# Reshaping a minibinder against a bacterial tRNA CCA-pyrophosphorylase

The target is a bacterial tRNA CCA-pyrophosphorylase.

Target sequence: MAKKDKLQPLQVFQYLPGTNCKKCGFLTCFAFAFALIGREKRPEDCPDLLTEQYISALDFLNGHFGGDFSVEKTGLLIDEEKCCGCGDCVAVCDKCQGTVMFGSGIVIPRNVPPVLKIVDGRVRVVEWESCKRCMDPPEYCRVCEERCPFGALELVR

Starting binder sequence: PPYSPESRKIGEDAYRAMRETVAKYGIDLSDDQIKDMADALAKFNIPTEEFDVEEFLRKYYGN

Structure prediction before any mutation:
Amino acid sequence: MAKKDKLQPLQVFQYLPGTNCKKCGFLTCFAFAFALIGREKRPEDCPDLLTEQYISALDFLNGHFGGDFSVEKTGLLIDEEKCCGCGDCVAVCDKCQGTVMFGSGIVIPRNVPPVLKIVDGRVRVVEWESCKRCMDPPEYCRVCEERCPFGALELVR
Amino acid sequence: PPYSPESRKIGEDAYRAMRETVAKYGIDLSDDQIKDMADALAKFNIPTEEFDVEEFLRKYYGN
């Protein structure tokens, strides 16, 4: 359990080659470090980590980020033990309202799934791709994380 | 909309600081790479008060 404590981004970066070779799909190893933290990439997605020079770094990073990455499909981590199902995060999220304000103040129904919903007494991410963080260009909204009175939410992407 | 403007400011401040550092020290990073790194800091809400962009770039990307 101690090895699942959050690593700081610079700590992760220090285990990477730093070459910015782009083989992992990111323009910089710095950005790849954040992708590992966000569970968007696996350490093996950096080919240079598979070499003998980096075997100790690969082993360390796999201890923190290895395993079941396929379970983490979104950039919002939810701690179910801390979440009480209060719905404050849903209430403050612009992408969770049943209506939206248009132009000159006309209110219309939202016709897409909410980003967040309360399911079985806990918040669940229903439509991550509708989050402002997934827009082009992205907006790095954190209101759901900041509003949660129990610290149950963490944005990692 | 007034929802976490701090993250946007963080990204803009980081980008500005990185661009200035790259120009000052002749660091071989493209504008797209600078944006990529600044964007990562914004995503994780890491302001320049908590992450010394100049020292980082000099140490790891300086020539």

All structures and binding outcomes here are computational predictions, and none has been measured.

## The helices facing target Thr28 and Phe30

The starting binder is the first template, meaning the best design so far. Design 1 makes two swaps in its second helix, Gln33 to Asn and Ala42 to Met. Gln33 touches target Leu27 and Thr28 and hydrogen-bonds to the Leu27 backbone, while Ala42 rests against target Tyr140.

Predicted affinity is lower, and neither swap is kept. Asn33 retains the backbone bond, but Met42 finds no steady partner. The binder shifts, and its Ser7 and Asp39 lose their hydrogen bonds to target Tyr140. Methionine may be too large for this spot, though the swaps cannot be judged separately.

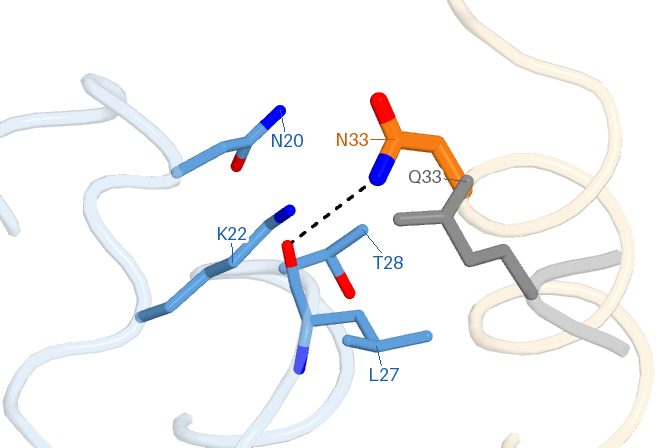
Binder Gln33 to Asn near target Leu27 and Thr28, with the old side chain in gray, the new one in orange and target residues in blue. The close-ups each come from a single predicted structure, whose polar contacts are dashed; the text counts only contacts that most of the models share.

Design 2 swaps Phe56 to Val in the binder's third helix, where the ring meets target Leu10, Phe13 and Phe30. The result is a predicted loss, so Phe56 stays. Valine reaches only Leu10 and is probably too short to span this hydrophobic patch.

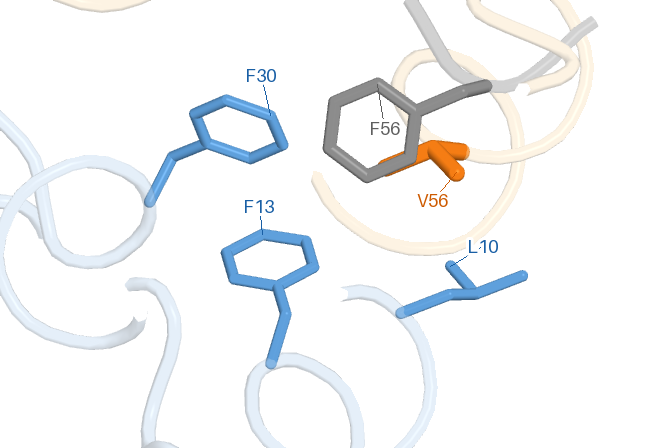
Binder Phe56 to Val, with target Leu10, Phe13 and Phe30.

In design 3, the swap is Leu41 to Arg, at a second-helix position that lies against target Phe30. It is predicted to impair binding and is dropped. Arg41 makes no lasting contact, and binder Ser7 comes away from target Tyr140. A charged side chain likely covers the aromatic surface less well than leucine does.

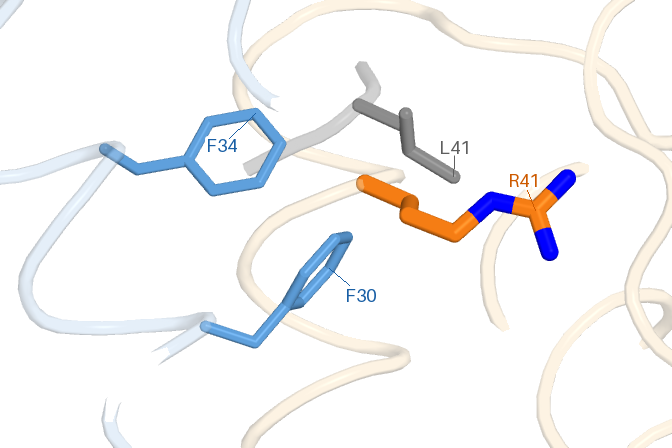
Binder Leu41 to Arg beside target Phe30 and Phe34.

Design 4 combines Leu41 to Phe with Tyr61 to Phe. Binder Leu41 touches target Phe30, while Tyr61, in the third helix, touches target Phe13 and Asn20 and hydrogen-bonds to the latter.

The predicted loss is large, and the template stands. The binder cannot be placed reliably, so there are no new contacts to interpret. Crowding by a rigid ring at position 41 and removal of the hydroxyl at position 61 are both possible causes.

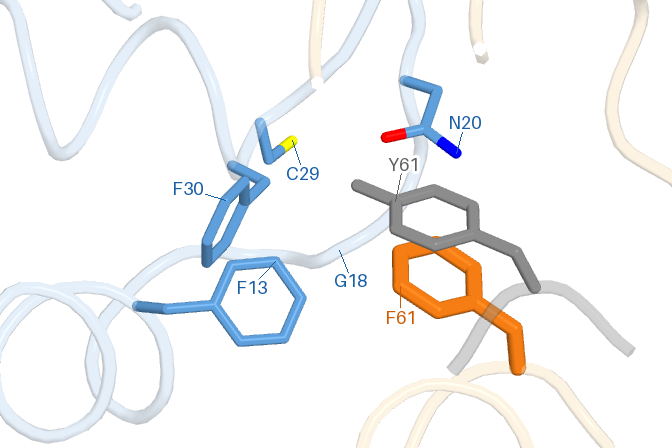
Binder Tyr61 to Phe, with target Phe13, Asn20 and Phe30.

Design 5 changes Met37 to Ser in the second helix, where methionine lies across target Thr28 and Phe30. Predicted affinity is lower, so Met37 remains. Serine still touches Phe30 and forms a hydrogen bond to Thr28, but this apparently does not repay the loss of methionine's larger nonpolar surface.

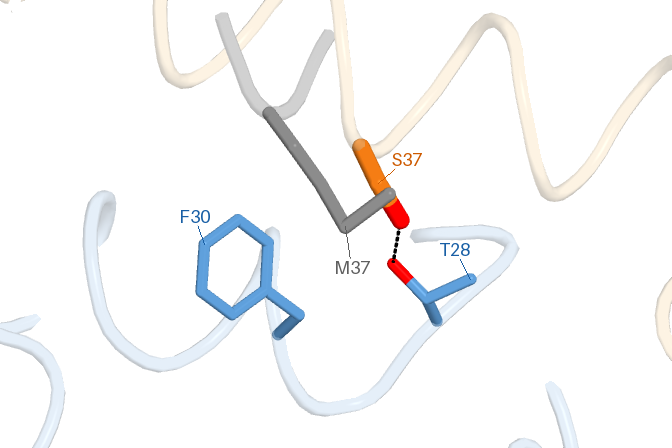
Binder Met37 to Ser next to target Thr28 and Phe30.

Design 6 swaps Leu41 to Lys, again replacing the leucine against target Phe30. This brings a predicted loss and is not kept. Lysine only grazes target Phe30 and Phe34, and hydrogen bonds from binder Ser7 to target Tyr140 and from the binder Lys43 backbone to target Arg142 disappear. As with arginine, a charged tip seems poorly matched to this nonpolar site.

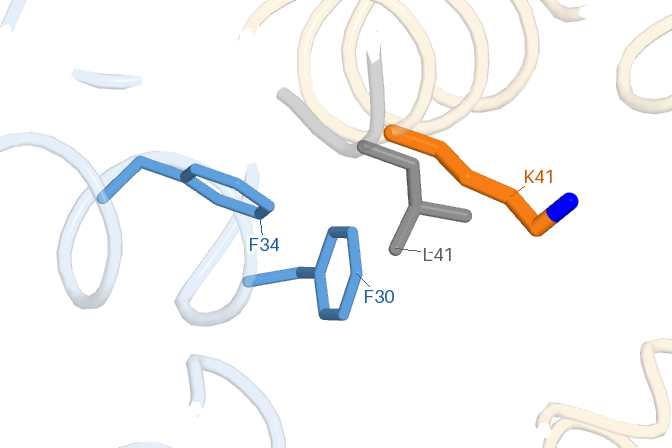
Binder Leu41 to Lys, with target Phe30 and Phe34.

Design 7 carries Phe56 to Met, replacing the ring that contacts target Leu10, Phe13 and Phe30. The swap is predicted to impair binding, leaving the template unchanged. Met56 holds only Phe30, and binder Ser7, Asp39 and Ala42 lose interactions with target Tyr140. Hydrophobicity alone appears insufficient, since the flexible chain covers less of the patch than the broad ring.

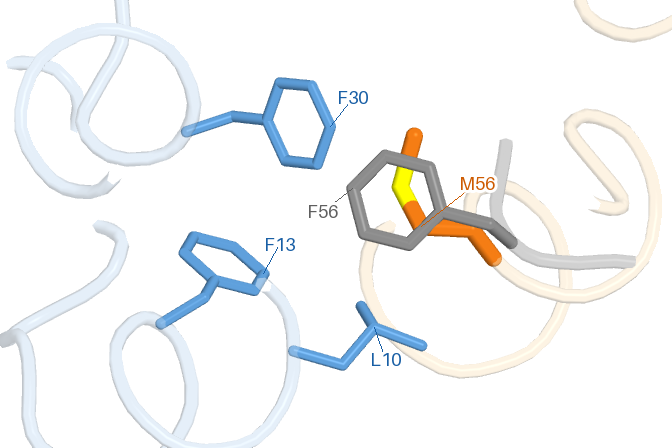
Binder Phe56 to Met among target Leu10, Phe13 and Phe30.

## The binder's loops and aromatic contacts

Design 8 swaps Ser4 to Tyr in the binder's N-terminal loop, where serine touches target Cys141. Predicted affinity is higher, and this design becomes the template. Tyr4 keeps the Cys141 contact and also reaches target Lys132 and Glu139. The large ring probably helps by burying surface that serine cannot reach, which may include the nonpolar stems of these charged residues.

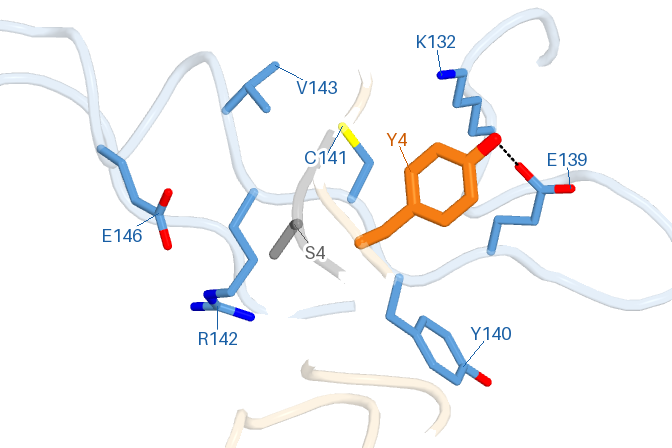
Binder Ser4 to Tyr, with target Lys132, Glu139, Tyr140 and Cys141.

In design 9, Leu29 to Arg alters a binder loop residue that only brushes target Asn20. A large predicted loss follows, and the swap is discarded. No dependable binding arrangement emerges, and so faint an original contact does not explain the result. Leucine may instead support the binder's own fold.

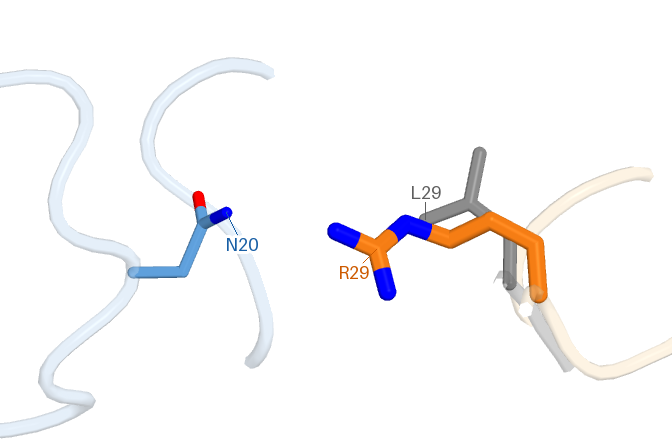
Binder Leu29 to Arg near target Asn20.

Design 10 pairs Ile46 to Val with Tyr60 to Phe. Binder Ile46, in the loop after the second helix, touches target Phe34. Tyr60, in the third helix, contacts target Leu10 and Phe13 and hydrogen-bonds to target Gln14.

Together the swaps are predicted to impair binding, and both are dropped. Val46 has no steady contact, and Phe60 retains only Phe13. Either the shorter reach at position 46 or the missing hydroxyl at position 60 could be responsible.

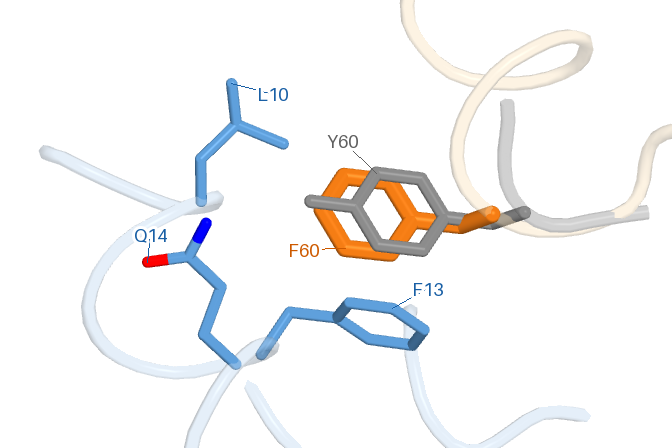
Binder Tyr60 to Phe, with target Leu10, Phe13 and Gln14.

Design 11 makes the second-helix swaps Asp39 to Ser and Phe44 to Ile. Asp39 touches and hydrogen-bonds to target Tyr140, while Phe44 nestles among target Phe34, Ile37 and Val156.

Predicted affinity is lower, so the template holds. Ser39 no longer engages the target, and Ile44 keeps Phe34 and Ile37 but misses Val156. Both replacements are smaller, and the lost reach of either may account for the outcome.

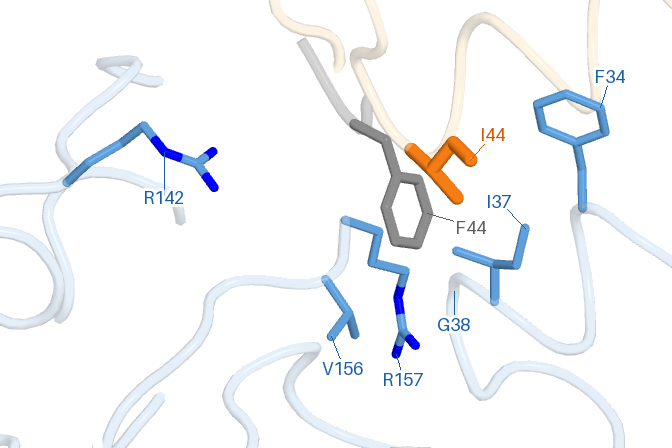
Binder Phe44 to Ile beside target Phe34, Ile37 and Val156.

Design 12 swaps Phe56 to Tyr, adding a hydroxyl to the binder ring that sits against target Leu10, Phe13 and Phe30. Predicted affinity is much lower, and phenylalanine stays. Tyrosine touches the same residues, so the contacts offer no explanation. One plausible reason is that the hydroxyl gives up water on entering a nonpolar site and gains no hydrogen bond in return.

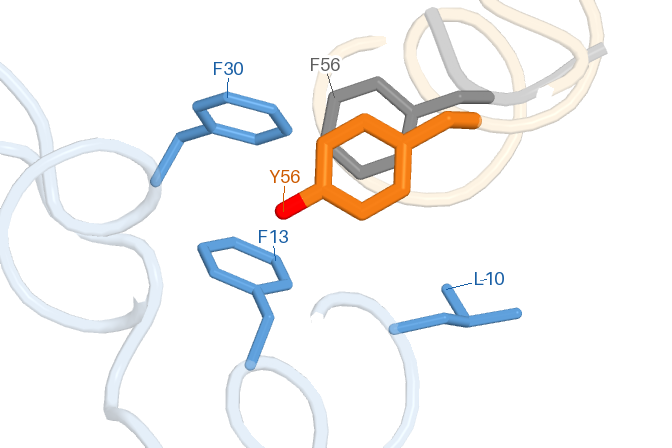
Binder Phe56 to Tyr, with target Leu10, Phe13 and Phe30.

## The target's Leu27 loop and polar rim

Design 13 introduces Gln33 to Leu and Asp36 to Glu, a turn apart on the binder's second helix. Gln33 touches target Leu27 and Thr28 and hydrogen-bonds to the Leu27 backbone. Asp36 touches Leu27 and bonds to both the backbone and side chain of Thr28.

The pair gives a predicted gain and joins Tyr4 in the template. Leu33 gives up the hydrogen bond but stays against Leu27 and Thr28. Glu36 keeps the Thr28 bonds, takes over bonding to the Leu27 backbone and extends to target Phe26 and Ala31. Elsewhere, binder Tyr4 gains a hydrogen bond to target Arg133 and contact with target Pro138, while binder Ser7 and Asp39 lose contacts with target Tyr140.

The longer glutamate may satisfy the loop's polar groups, leaving leucine to supply nonpolar contact, but neither swap can be credited alone.

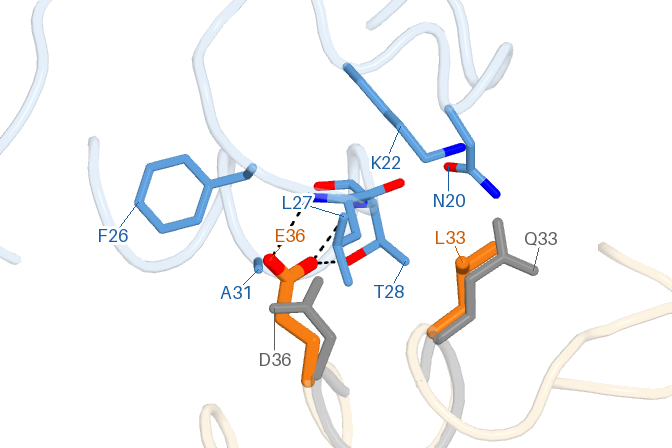
Binder Gln33 to Leu and Asp36 to Glu near target Phe26, Leu27, Thr28 and Ala31, with the earlier binder superimposed on the new pose.

Design 14 swaps Tyr61 to Val, replacing a binder residue that hydrogen-bonds to target Asn20. The outcome is a predicted loss, and Tyr61 is retained. Valine has no stable contact, and packing is also lost between binder Tyr4 and target Arg133 and between binder Pro5 and target Pro138. Engaging Asn20 likely takes both tyrosine's length and its hydroxyl, which also fits design 4.

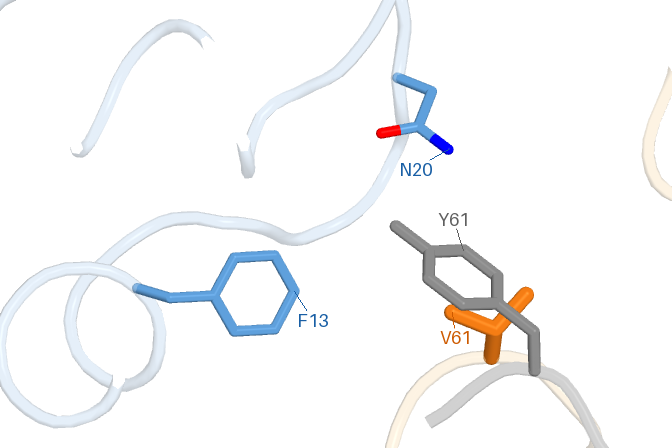
Binder Tyr61 to Val, with target Phe13 and Asn20.

In design 15, Lys59 to Gln changes a third-helix residue in glancing contact with target Gln14. It is predicted to impair binding and is set aside. Gln59 finds no regular partner, and the binder shifts. Its Asp39 regains target Tyr140, but its Tyr4 loses target Arg133 and Pro138. The cost may lie in this repositioning, which the local contacts do not explain.

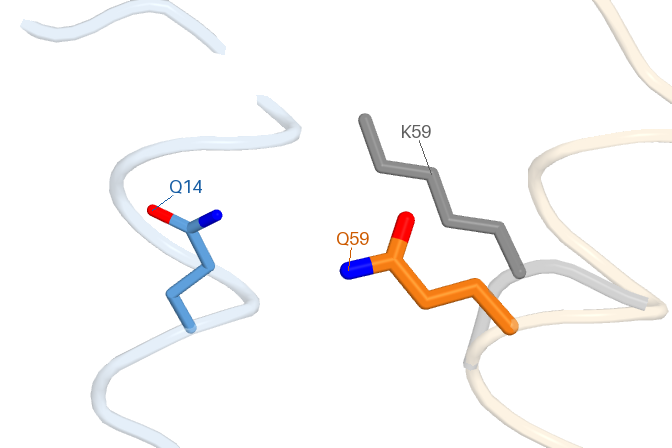
Binder Lys59 to Gln near target Gln14.

## The patch around target Phe34

Design 16 combines Phe44 to Pro with Ile46 to Gln. In the current template, binder Phe44 contacts target Phe34, Ile37, Gly38 and Arg157, and binder Ile46 also leans on Phe34.

The predicted loss is large, and neither swap is kept. The binder moves, leaving Pro44 against target Tyr140 and Gln46 just skimming target Pro9, while Tyr4 loses target Arg133 and Pro138. Removing the hydrophobic cover from Phe34 is a likely cause, and proline may also distort the end of the helix.

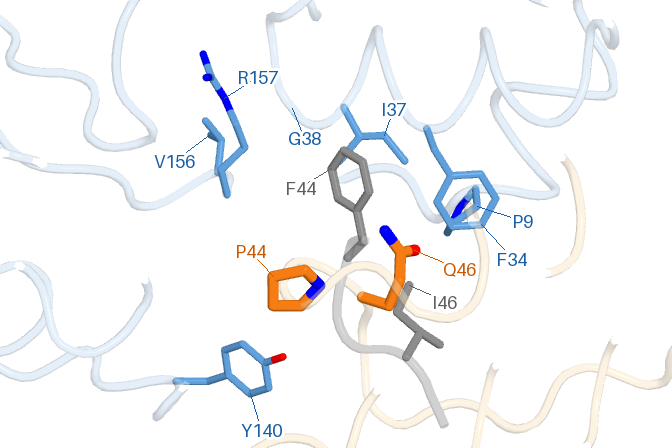
Binder Phe44 to Pro and Ile46 to Gln, with target Pro9, Phe34, Ile37 and Tyr140.

## The whole interface

The best design overall is design 13, which carries Ser4 to Tyr, Gln33 to Leu and Asp36 to Glu. Its interface is modelled with confidence, and its predicted affinity is much higher than that of the starting binder.

Final binder sequence: PPYYPESRKIGEDAYRAMRETVAKYGIDLSDDLIKEMADALAKFNIPTEEFDVEEFLRKYYGN

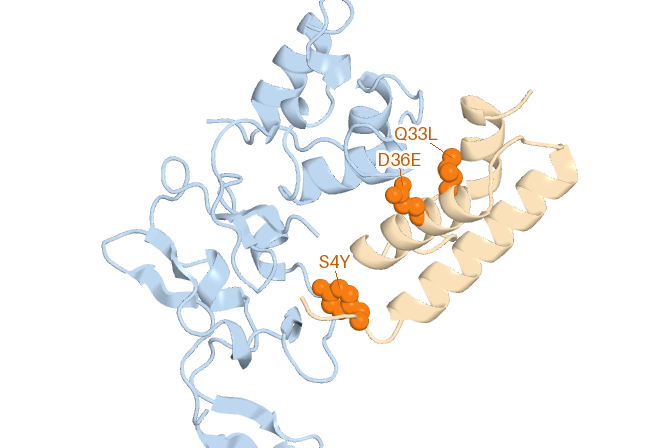
The final complex, with the target in pale blue, the binder in pale orange and the side chains that differ from the start as orange spheres.

The predictions favor a closely fitted nonpolar surface over target Leu10, Phe13, Phe30, Phe34 and Ile37. On the binder, this means phenylalanine at 56, leucine at 41 and methionine at 37. Phe44 and Ile46 appear to belong to the same core, although their evidence comes from paired swaps.

Around that core, the predictions favor side chains long enough to reach the target's loops and polar groups. Binder Tyr4 covers the region of target Arg133 and Pro138 through Tyr140, and binder Glu36, together with Leu33, engages target Leu27 and Thr28. Tyrosines at binder positions 60 and 61 supply hydrogen bonds to target Gln14 and Asn20, with the more direct evidence for Tyr61.

The predictions disfavor a positive charge at binder position 41, a small polar residue at 37, and a smaller, more flexible or hydroxyl-bearing side chain at 56. They also argue against pairing proline at 44 with glutamine at 46, and for keeping Leu29 and Lys59, where swaps bring predicted losses despite little direct contact with the target.